# Side-chain choices in a minibinder against the SANBR BTB domain

The starting design was a 93-residue minibinder modelled against the BTB domain of human SANT and BTB domain regulator of class switch recombination (SANBR). Its two helices lay across a helical face of the target, its second strand paired with a target strand, and its first strand rested against nearby aromatic side chains.

Target sequence: MVIHVCDEAKNLKEDFTCPRDLLISEMKYFAEYLSMDAQRWEEVDISVHCDVHIFNWLIKYIKRNTKENKDCEMPTLEPGNVISILISSEFLKMDSLVEQCIQYCHKNM

Starting binder: GLKLRLEELIERHVITEATVRRFRRRFRRAFKRLLKGFIRALKRAGKSKKEVRRAAKRKRRAYRRYMRLILRFGKELFSFLVEIRYRRLVPVN

Computed backbone of the complex, before any changes:
Amino acid sequence: MVIHVCDEAKNLKEDFTCPRDLLISEMKYFAEYLSMDAQRWEEVDISVHCDVHIFNWLIKYIKRNTKENKDCEMPTLEPGNVISILISSEFLKMDSLVEQCIQYCHKNM
Amino acid sequence: GLKLRLEELIERHVITEATVRRFRRRFRRAFKRLLKGFIRALKRAGKSKKEVRRAAKRKRRAYRRYMRLILRFGKELFSFLVEIRYRRLVPVN
């Protein structure tokens, strides 16, 4: 699947690709929108309006265990990104990542 | 011949009050759990009751600061919007 990301604050647009099953399993927000209703539709387009660097981080994260990501470095939580990633992961229902962000915040309190 | 028209459905979602309420509950529960673990670790390391109490107070203060930052960013600076657009061709009657 292709995900169109629009970063209006920076006037940037970027497309990301992700297998449908991986997207549904890692970002459970999409599960209800890409499963049953998708059978009745011929095309499904996803557009996300957010910080493109945050979404790039999220895509690298969900691909962490794929063969595509074998030689890529794991994205890291940092003081500059952890709040944005936490809010995004909560909205996208990425339970494990939400927990990791909270642990990071707790450790660095 | 068969005439076709494009049928389209658009779903749009933003951060809502329900999203914020769900997040606040999750963060509070996780913080309580992590704080208990933190306190147990300090006691295992032989810290006094006074040292443990002060360290826990610091963590609670920091938690409140993080919560204020999250609510500020979630309301004012984070414009996370998801749009899902469905399309199909259907016969014209």

Below, target residues are always labelled as such, and all other residues and all mutations belong to the binder. The helices covered a largely hydrophobic surface including target Ile83, Leu86, Ile102 and Met109. Phe80, in the loop after the second helix, led into the strand that ran along target residues 42 to 49.

Every structure here was predicted, and every effect reflects a computed assessment of the interface, with nothing measured. A script chose the mutations, and each mutant was built on the running best and compared with it.

## The helical face and the edges around it

The first mutant was L34F+L81T. Leu34, in the first helix, had touched target Ile102, Gln103 and His106, while Leu81, in the second strand, had paired with target His49. The changes were predicted to be tolerated, with no clear gain, so the start remained the running best. Phe34 touched only target His106. Thr81 kept both the packing and the backbone hydrogen bond, suggesting that this site did not need leucine's bulk.

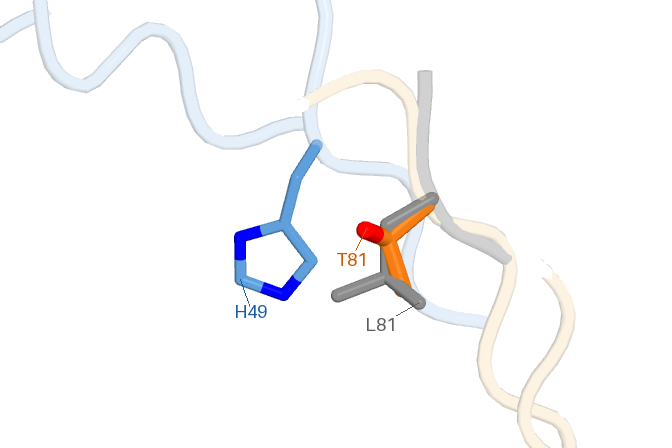
L81T beside target His49, with the old side chain gray, the new one orange and target residues blue. Throughout, dashed lines are the polar contacts of just the one model drawn; the description keeps to bonds found in a majority of the models.

L34A+F80N shortened the same leucine and replaced the loop phenylalanine, which had nestled among target Val48, Cys50, Phe91 and Leu92. This pair was predicted to destabilize the complex. Ala34 reached only target His106, and Asn80 merely grazed target His49 and Cys50. A small polar amide probably filled that hydrophobic pocket poorly, although the alanine may also have contributed.

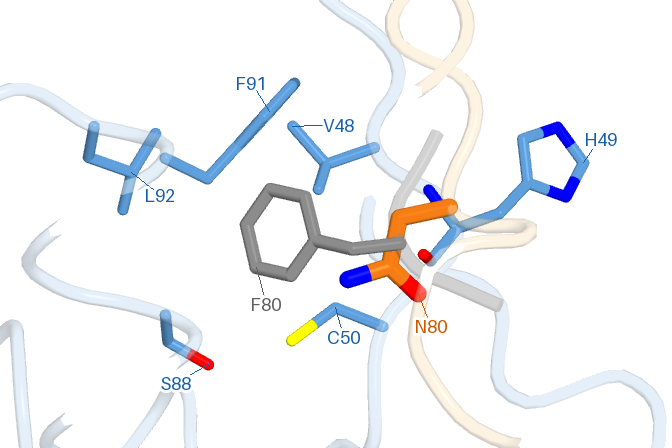
F80N among target Val48, Cys50, Phe91 and Leu92.

Next came H13Y+K59W+I70V. In the first strand, His13 had hydrogen-bonded to target Tyr29 and Tyr33. In the second helix, Lys59 had bonded to the backbone of target His106, and Ile70 had touched target Ile83. The combination was predicted to be damaging. Tyr13 still lay against both tyrosines but no longer bonded to them, Trp59 bonded to target His106 and touched target Met109, and Val70 kept its contact. Losing the histidine's bonds was one plausible cause, though no mutation was isolated.

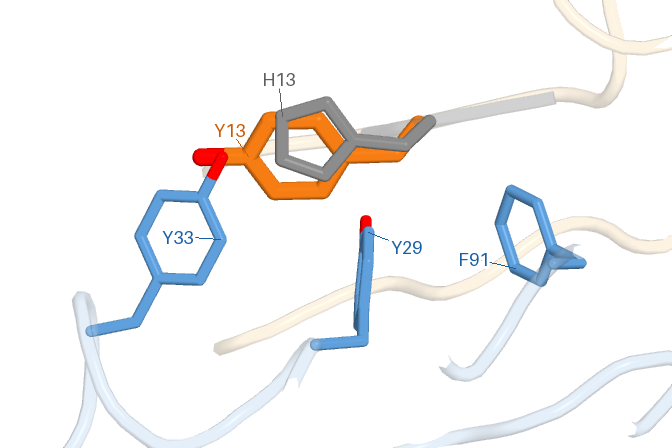
H13Y beside target Tyr29, Tyr33 and Phe91.

L34Y+F73V altered both helices, at the leucine beside target Ile102 and His106 and at a phenylalanine that had rested on target Ile83. It was predicted to stabilize the complex greatly and became the running best. Tyr34 lay against target His106 and hydrogen-bonded to its backbone, while Val73 touched target Ile83, Ser84 and Ile87. Elsewhere, Ile15 reached target Ile87 and Thr19 reached target Phe91. The smaller valine may have let the binder settle closer, and tyrosine offered a hydroxyl that Phe34 had lacked, but the credit belonged to the pair.

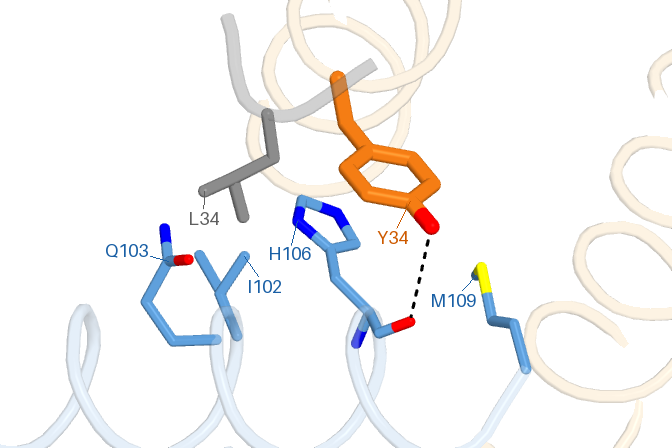
L34Y near target Ile102, Gln103, His106 and Met109.

## The loop pocket and the adjoining strand

With Tyr34 and Val73 carried forward, the next mutant was F80V+E83D+R85V. Phe80 had contacted target Val48, Cys50 and Phe91, while Glu83 and Arg85 had paired with target Ser47 and Asp45, respectively. The set was predicted to be severely damaging. The strand's backbone bonds survived, but Val80 touched only target Cys50, which made an underfilled pocket the likeliest explanation.

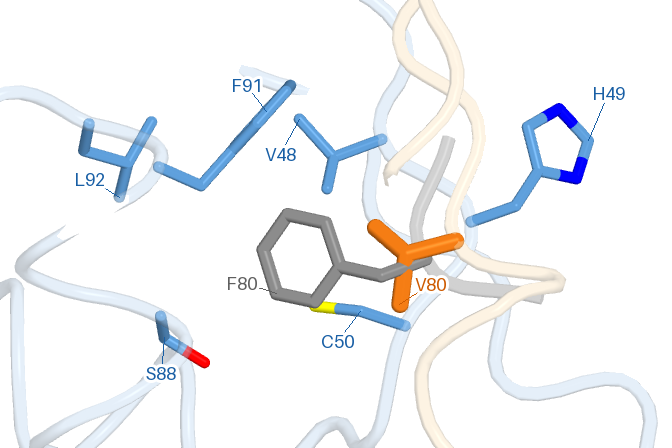
F80V with target Val48, Cys50, Ser88 and Phe91.

F80W+R85K put a larger ring into that pocket and exchanged the arginine opposite target Asp45 for lysine. Strong destabilization of the complex was predicted. Trp80 retained the phenylalanine's partners and added target Ser88, and Lys85 kept the backbone pairing. However, Ile15 lost target Ile87 and Glu11 lost target Tyr33. The indole may have been too bulky to fit without shifting the binder.

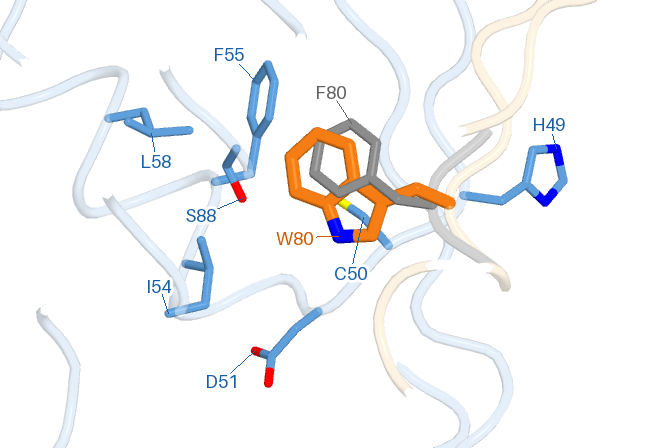
F80W near target His49, Cys50, Ile54, Phe55 and Ser88.

## The surface around target Ile87 and its neighbouring helix

In F31Y+L77Q, both helices gained polarity. Phe31 had leaned on target Met109, and Leu77 on target Ile87. Together the mutations were predicted to be highly damaging. Tyr31 kept its contact, whereas Gln77 only brushed target Ser84, Ile87 and Ser88. Removing the hydrophobic cover from that isoleucine was a likely cost, though a penalty from the new hydroxyl could not be excluded.

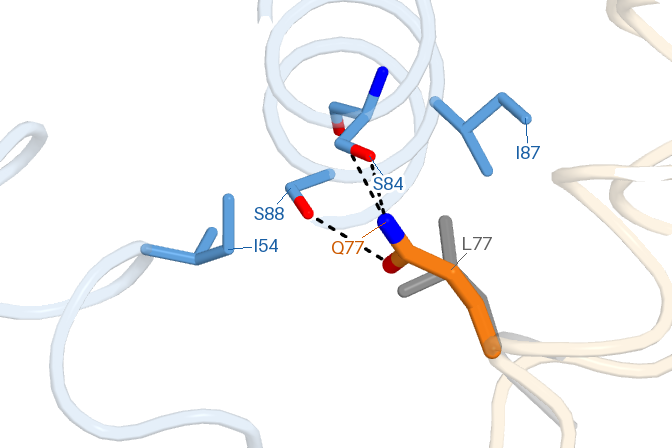
L77Q beside target Ile54, Ser84, Ile87 and Ser88.

F23W+L89Y enlarged two side chains. Phe23, in the first helix, had touched target Leu86, Glu90 and Ile102, and Leu89, in the second strand, had bonded through its backbone to target Glu42. This mutant was predicted to destabilize the complex substantially. Tyr89 preserved the bond, but Trp23 lost target Ile102, and nearby Arg26 lost target Asp95 and Val98. The tryptophan plausibly wedged the helix away from the surface.

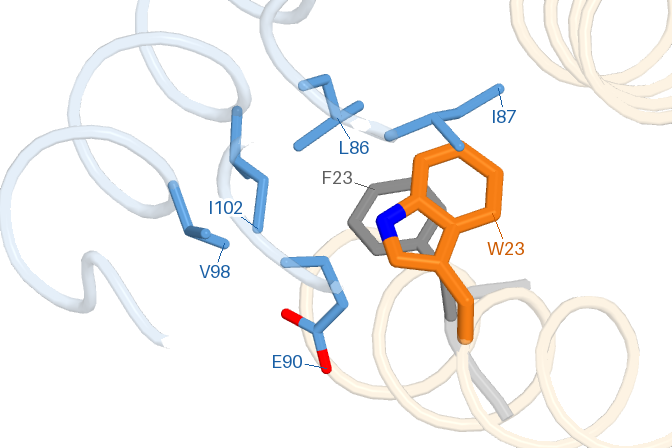
F23W among target Leu86, Ile87, Glu90, Val98 and Ile102.

E11I+F23V+L81T changed that same phenylalanine, along with Glu11, which had rested on target Tyr33 from the first strand, and Leu81, opposite target His49. The trio was predicted to be advantageous and became the running best. Val23 contacted target Leu86, Ile87 and Glu90, Ile11 and Thr81 kept their predecessors' partners, and Ile70 gained target Leu86. Alongside the tryptophan result, this suggested that a compact residue suited position 23. Isoleucine may also have suited the tyrosine ring better than glutamate did.

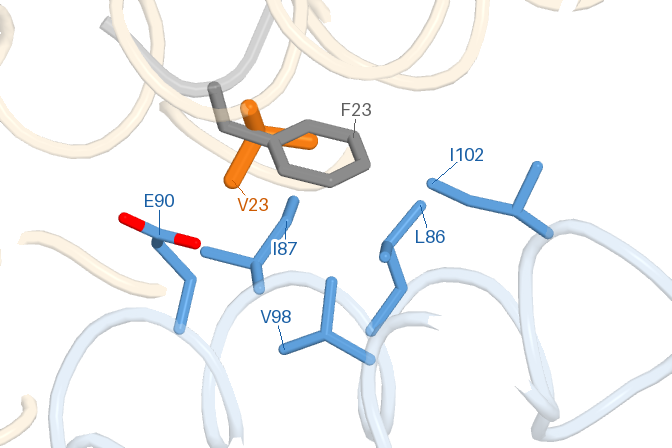
F23V with target Leu86, Ile87, Glu90 and Ile102.

On that new background came R26L+L69V. Arg26 had formed salt bridges with target Glu90, Asp95 and Glu99, and Leu69, in the second helix, had touched target Ile83. Both changes together were predicted to be tolerated, but were not kept. Leu26 simply rested against target Glu90, and Val69 held its contact. The bridges may have been worth little because water competes well for exposed charges.

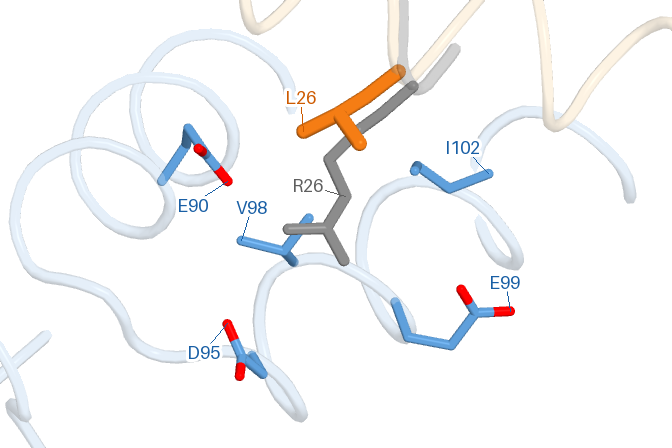
R26L facing target Glu90, Asp95, Val98 and Glu99.

E7N+K59R involved Glu7, which had lain against target Trp41 from the first strand, and Lys59, which by now touched target Met109 and bonded to its backbone. The predicted effect was neutral, leaving the running best unchanged. Asn7 made only glancing contact, and Arg59 kept the packing without the bond. Tyr34 also lost its bond to target His106, as it had in the preceding mutant, so that bond alone probably did not explain the gain from L34Y+F73V.

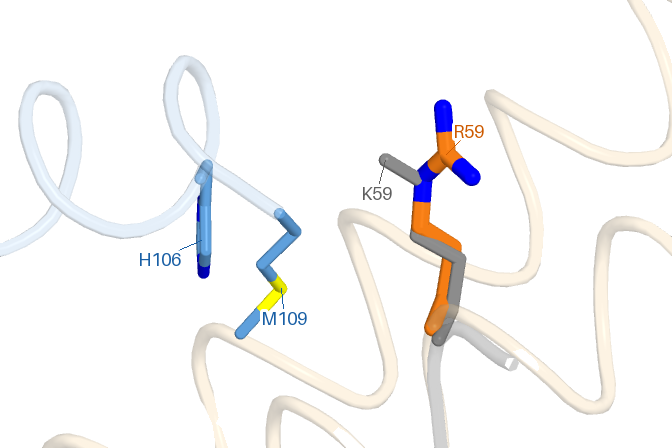
K59R next to target His106 and Met109.

## Along the paired strand and its aromatic neighbours

R44K+Y86K combined a first-helix position lacking any persistent target contact with one in the second strand. There, Tyr86 had touched target Tyr33, Trp41 and Val44 and bonded to the backbone of target Tyr33. The pair was predicted to be tolerated without benefit. Lys86 preserved that bond, lay against target Trp41 and Val44, and added a salt bridge to target Asp37. Its long aliphatic stem and charged tip apparently stood in for the ring and hydroxyl.

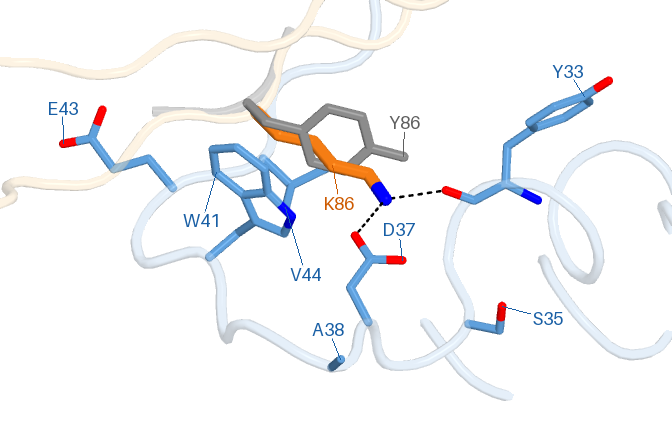
Y86K among target Tyr33, Asp37, Trp41 and Val44.

F80L+E83D+L89H returned to the phenylalanine seated against target Val48, Cys50 and Phe91, and to the strand residues bonded to target Ser47 and Glu42. It was predicted to destabilize the complex. The backbone bonds persisted and His89 added a hydrogen bond to target Glu42, but Leu80 no longer reached target Val48. As with valine, hydrophobicity without phenylalanine's shape seemed insufficient, although both mutants also carried E83D.

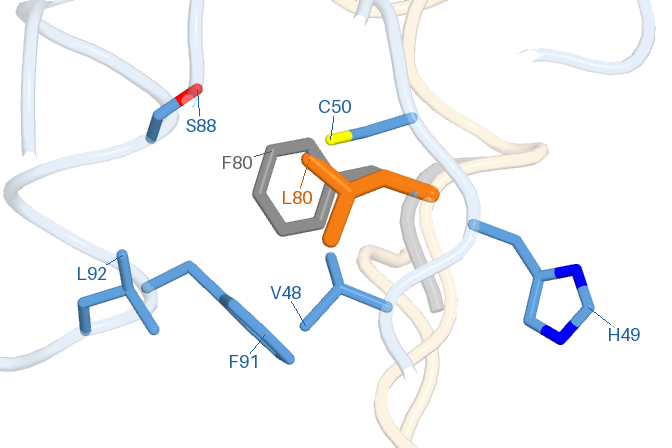
F80L beside target Val48, Cys50, Phe91 and Leu92.

In R12T+L69E+Y86L, the first-strand Arg12 had no lasting partner, Leu69 had touched target Ile83, and Tyr86 had spanned target Tyr33, Trp41 and Val44. Predicted stability was essentially unchanged. Thr12 stayed clear of the target, Glu69 still touched the isoleucine, and Leu86 retained only target Trp41 and Val44. This implied that the tyrosine's hydrogen bond was dispensable, and that position 69 was perhaps exposed enough to accept a charge.

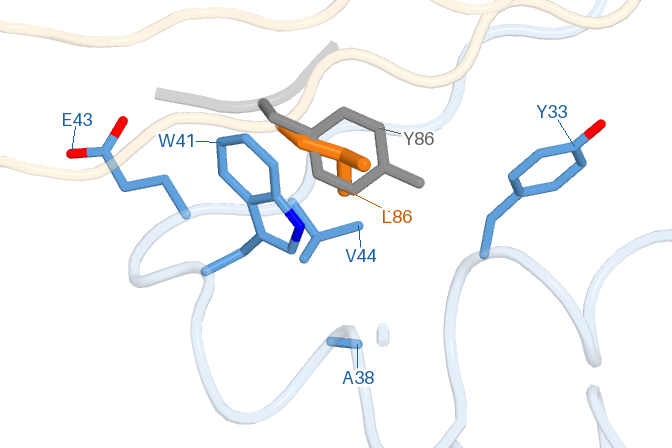
Y86L near target Tyr33, Trp41 and Val44.

H13N+V14S+Y86L joined the same replacement of Tyr86 to two first-strand mutations. His13 had bonded to target Tyr29 and Tyr33, and Val14 had skimmed target Phe91. These were predicted to be tolerated as a group. Asn13 kept the bond to target Tyr29, Ser14 remained peripheral, and Leu86 packed as before. Asparagine may have preserved enough of the polar role that Tyr13 had lost.

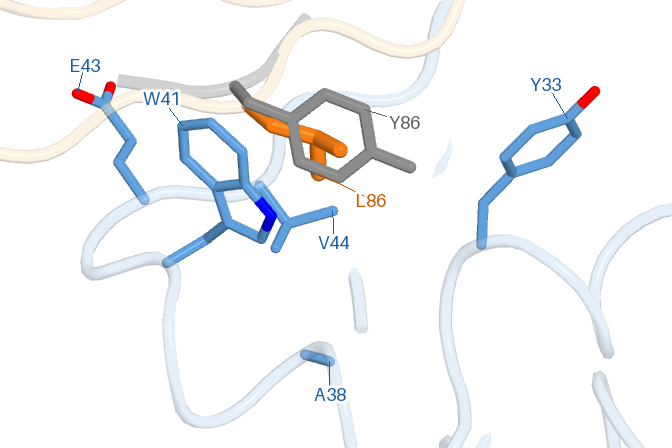
Y86L with target Tyr33, Ala38, Trp41 and Val44.

R22K+V82I made two conservative swaps. Arg22, in the first helix, had formed a salt bridge with target Glu90, and the strand's Val82 had sat among target Tyr29, Phe30, Val48 and Phe91. The mutant was predicted neither to stabilize nor to destabilize the complex appreciably. Lys22 touched the glutamate without bridging, and Ile82 kept all of valine's partners, suggesting room for an extra carbon.

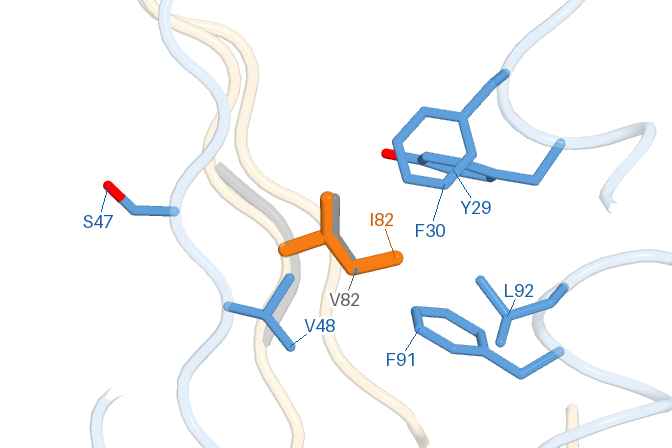
V82I among target Tyr29, Phe30, Val48 and Phe91.

H13N+V14S+Y86K again altered the histidine by the target's tyrosines, the valine near target Phe91 and the tyrosine on target Trp41. It was predicted to be tolerated, with no advantage. Here Asn13 bonded to both target Tyr29 and Tyr33, and Lys86 bridged to target Asp37. These polar contacts may only have offset the lost ring packing.

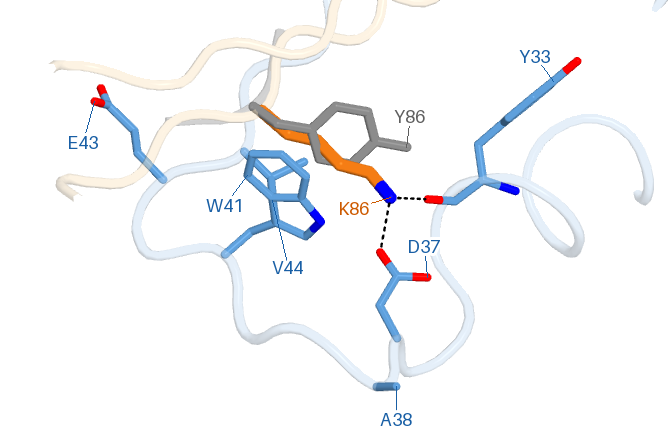
Y86K beside target Tyr33, Asp37, Ala38 and Trp41.

V14S+Y86K left His13 intact, changing only the valine at the edge of target Phe91 and the tyrosine against target Tyr33, Trp41 and Val44. The prediction was again neutral. Ser14 hardly engaged the target, and Lys86 repeated its hydrogen bond and salt bridge. Comparison with the preceding mutant suggested that histidine and asparagine were roughly interchangeable at position 13.

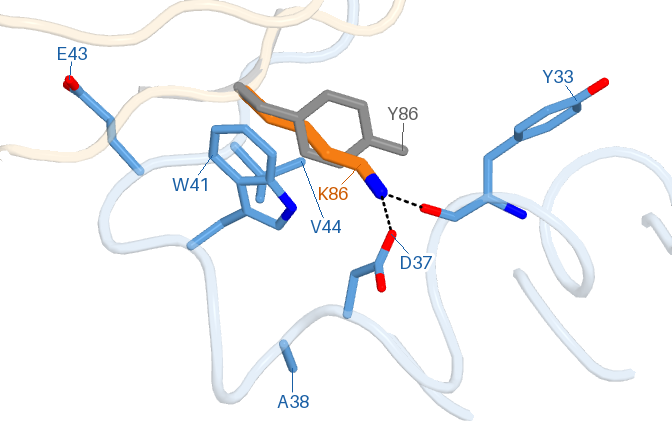
Y86K near target Asp37, Trp41, Glu43 and Val44.

V14R+Y86K placed positive charges at those same sites, where valine had grazed target Phe91 and tyrosine had covered target Trp41 and Val44. This too was predicted to be tolerated without improvement. Arg14 stayed marginal, while Lys86 kept its hydrogen bond and its packing on those two residues but lacked the salt bridge. The bridge therefore seemed to matter little.

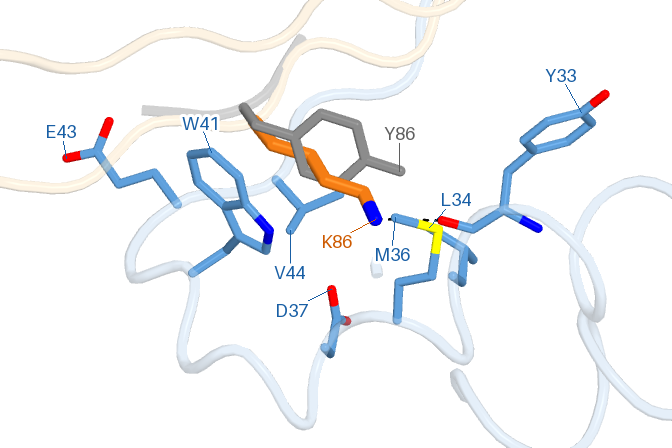
Y86K with target Tyr33, Met36, Asp37 and Trp41.

## The interface as a whole

The overall best was the design carrying E11I+F23V+L34Y+F73V+L81T. Its interface was modelled with confidence, and the mutations together were predicted to stabilize the complex greatly relative to the start.

Final binder: GLKLRLEELIIRHVITEATVRRVRRRFRRAFKRYLKGFIRALKRAGKSKKEVRRAAKRKRRAYRRYMRLILRVGKELFSFTVEIRYRRLVPVN

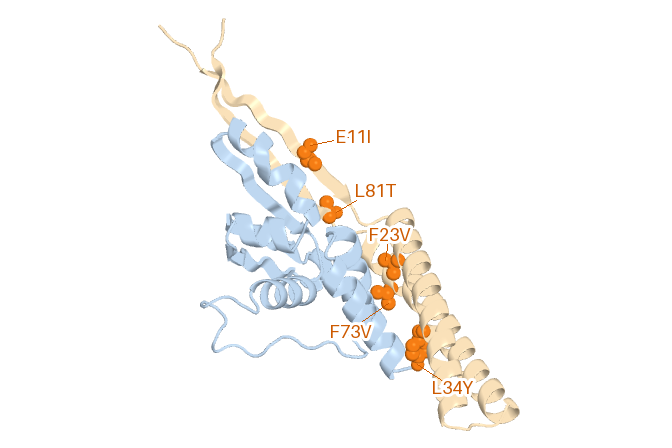
The whole final complex, with the target pale blue, the binder pale orange and side chains that differ from the start as orange spheres.

The predictions favored a closely fitted hydrophobic surface beside a paired strand. On the helices, that meant compact Val23 and Val73, together with Ile70 and Leu77, over target Ile83, Leu86 and Ile87, plus Tyr34 against target His106. In the loop they favored Phe80, since every mutant replacing it fared worse. Along the strand they favored continuous backbone pairing, with valine or isoleucine at position 82 and a side chain at 86 able to cover target Trp41 and Val44. Beside target Tyr29 and Tyr33, they favored hydrophobic Ile11 and a modestly sized hydrogen-bonding residue at 13.

Because mutations came in groups, these single-position preferences remained inferences. The predictions argued against tryptophan at 23 or 80, smaller residues at 80, and polar replacements at 77 or 80. They left considerable freedom at positions 12, 14, 44 and 69, and gave little reward for the salt bridges made from 22, 26 or 86.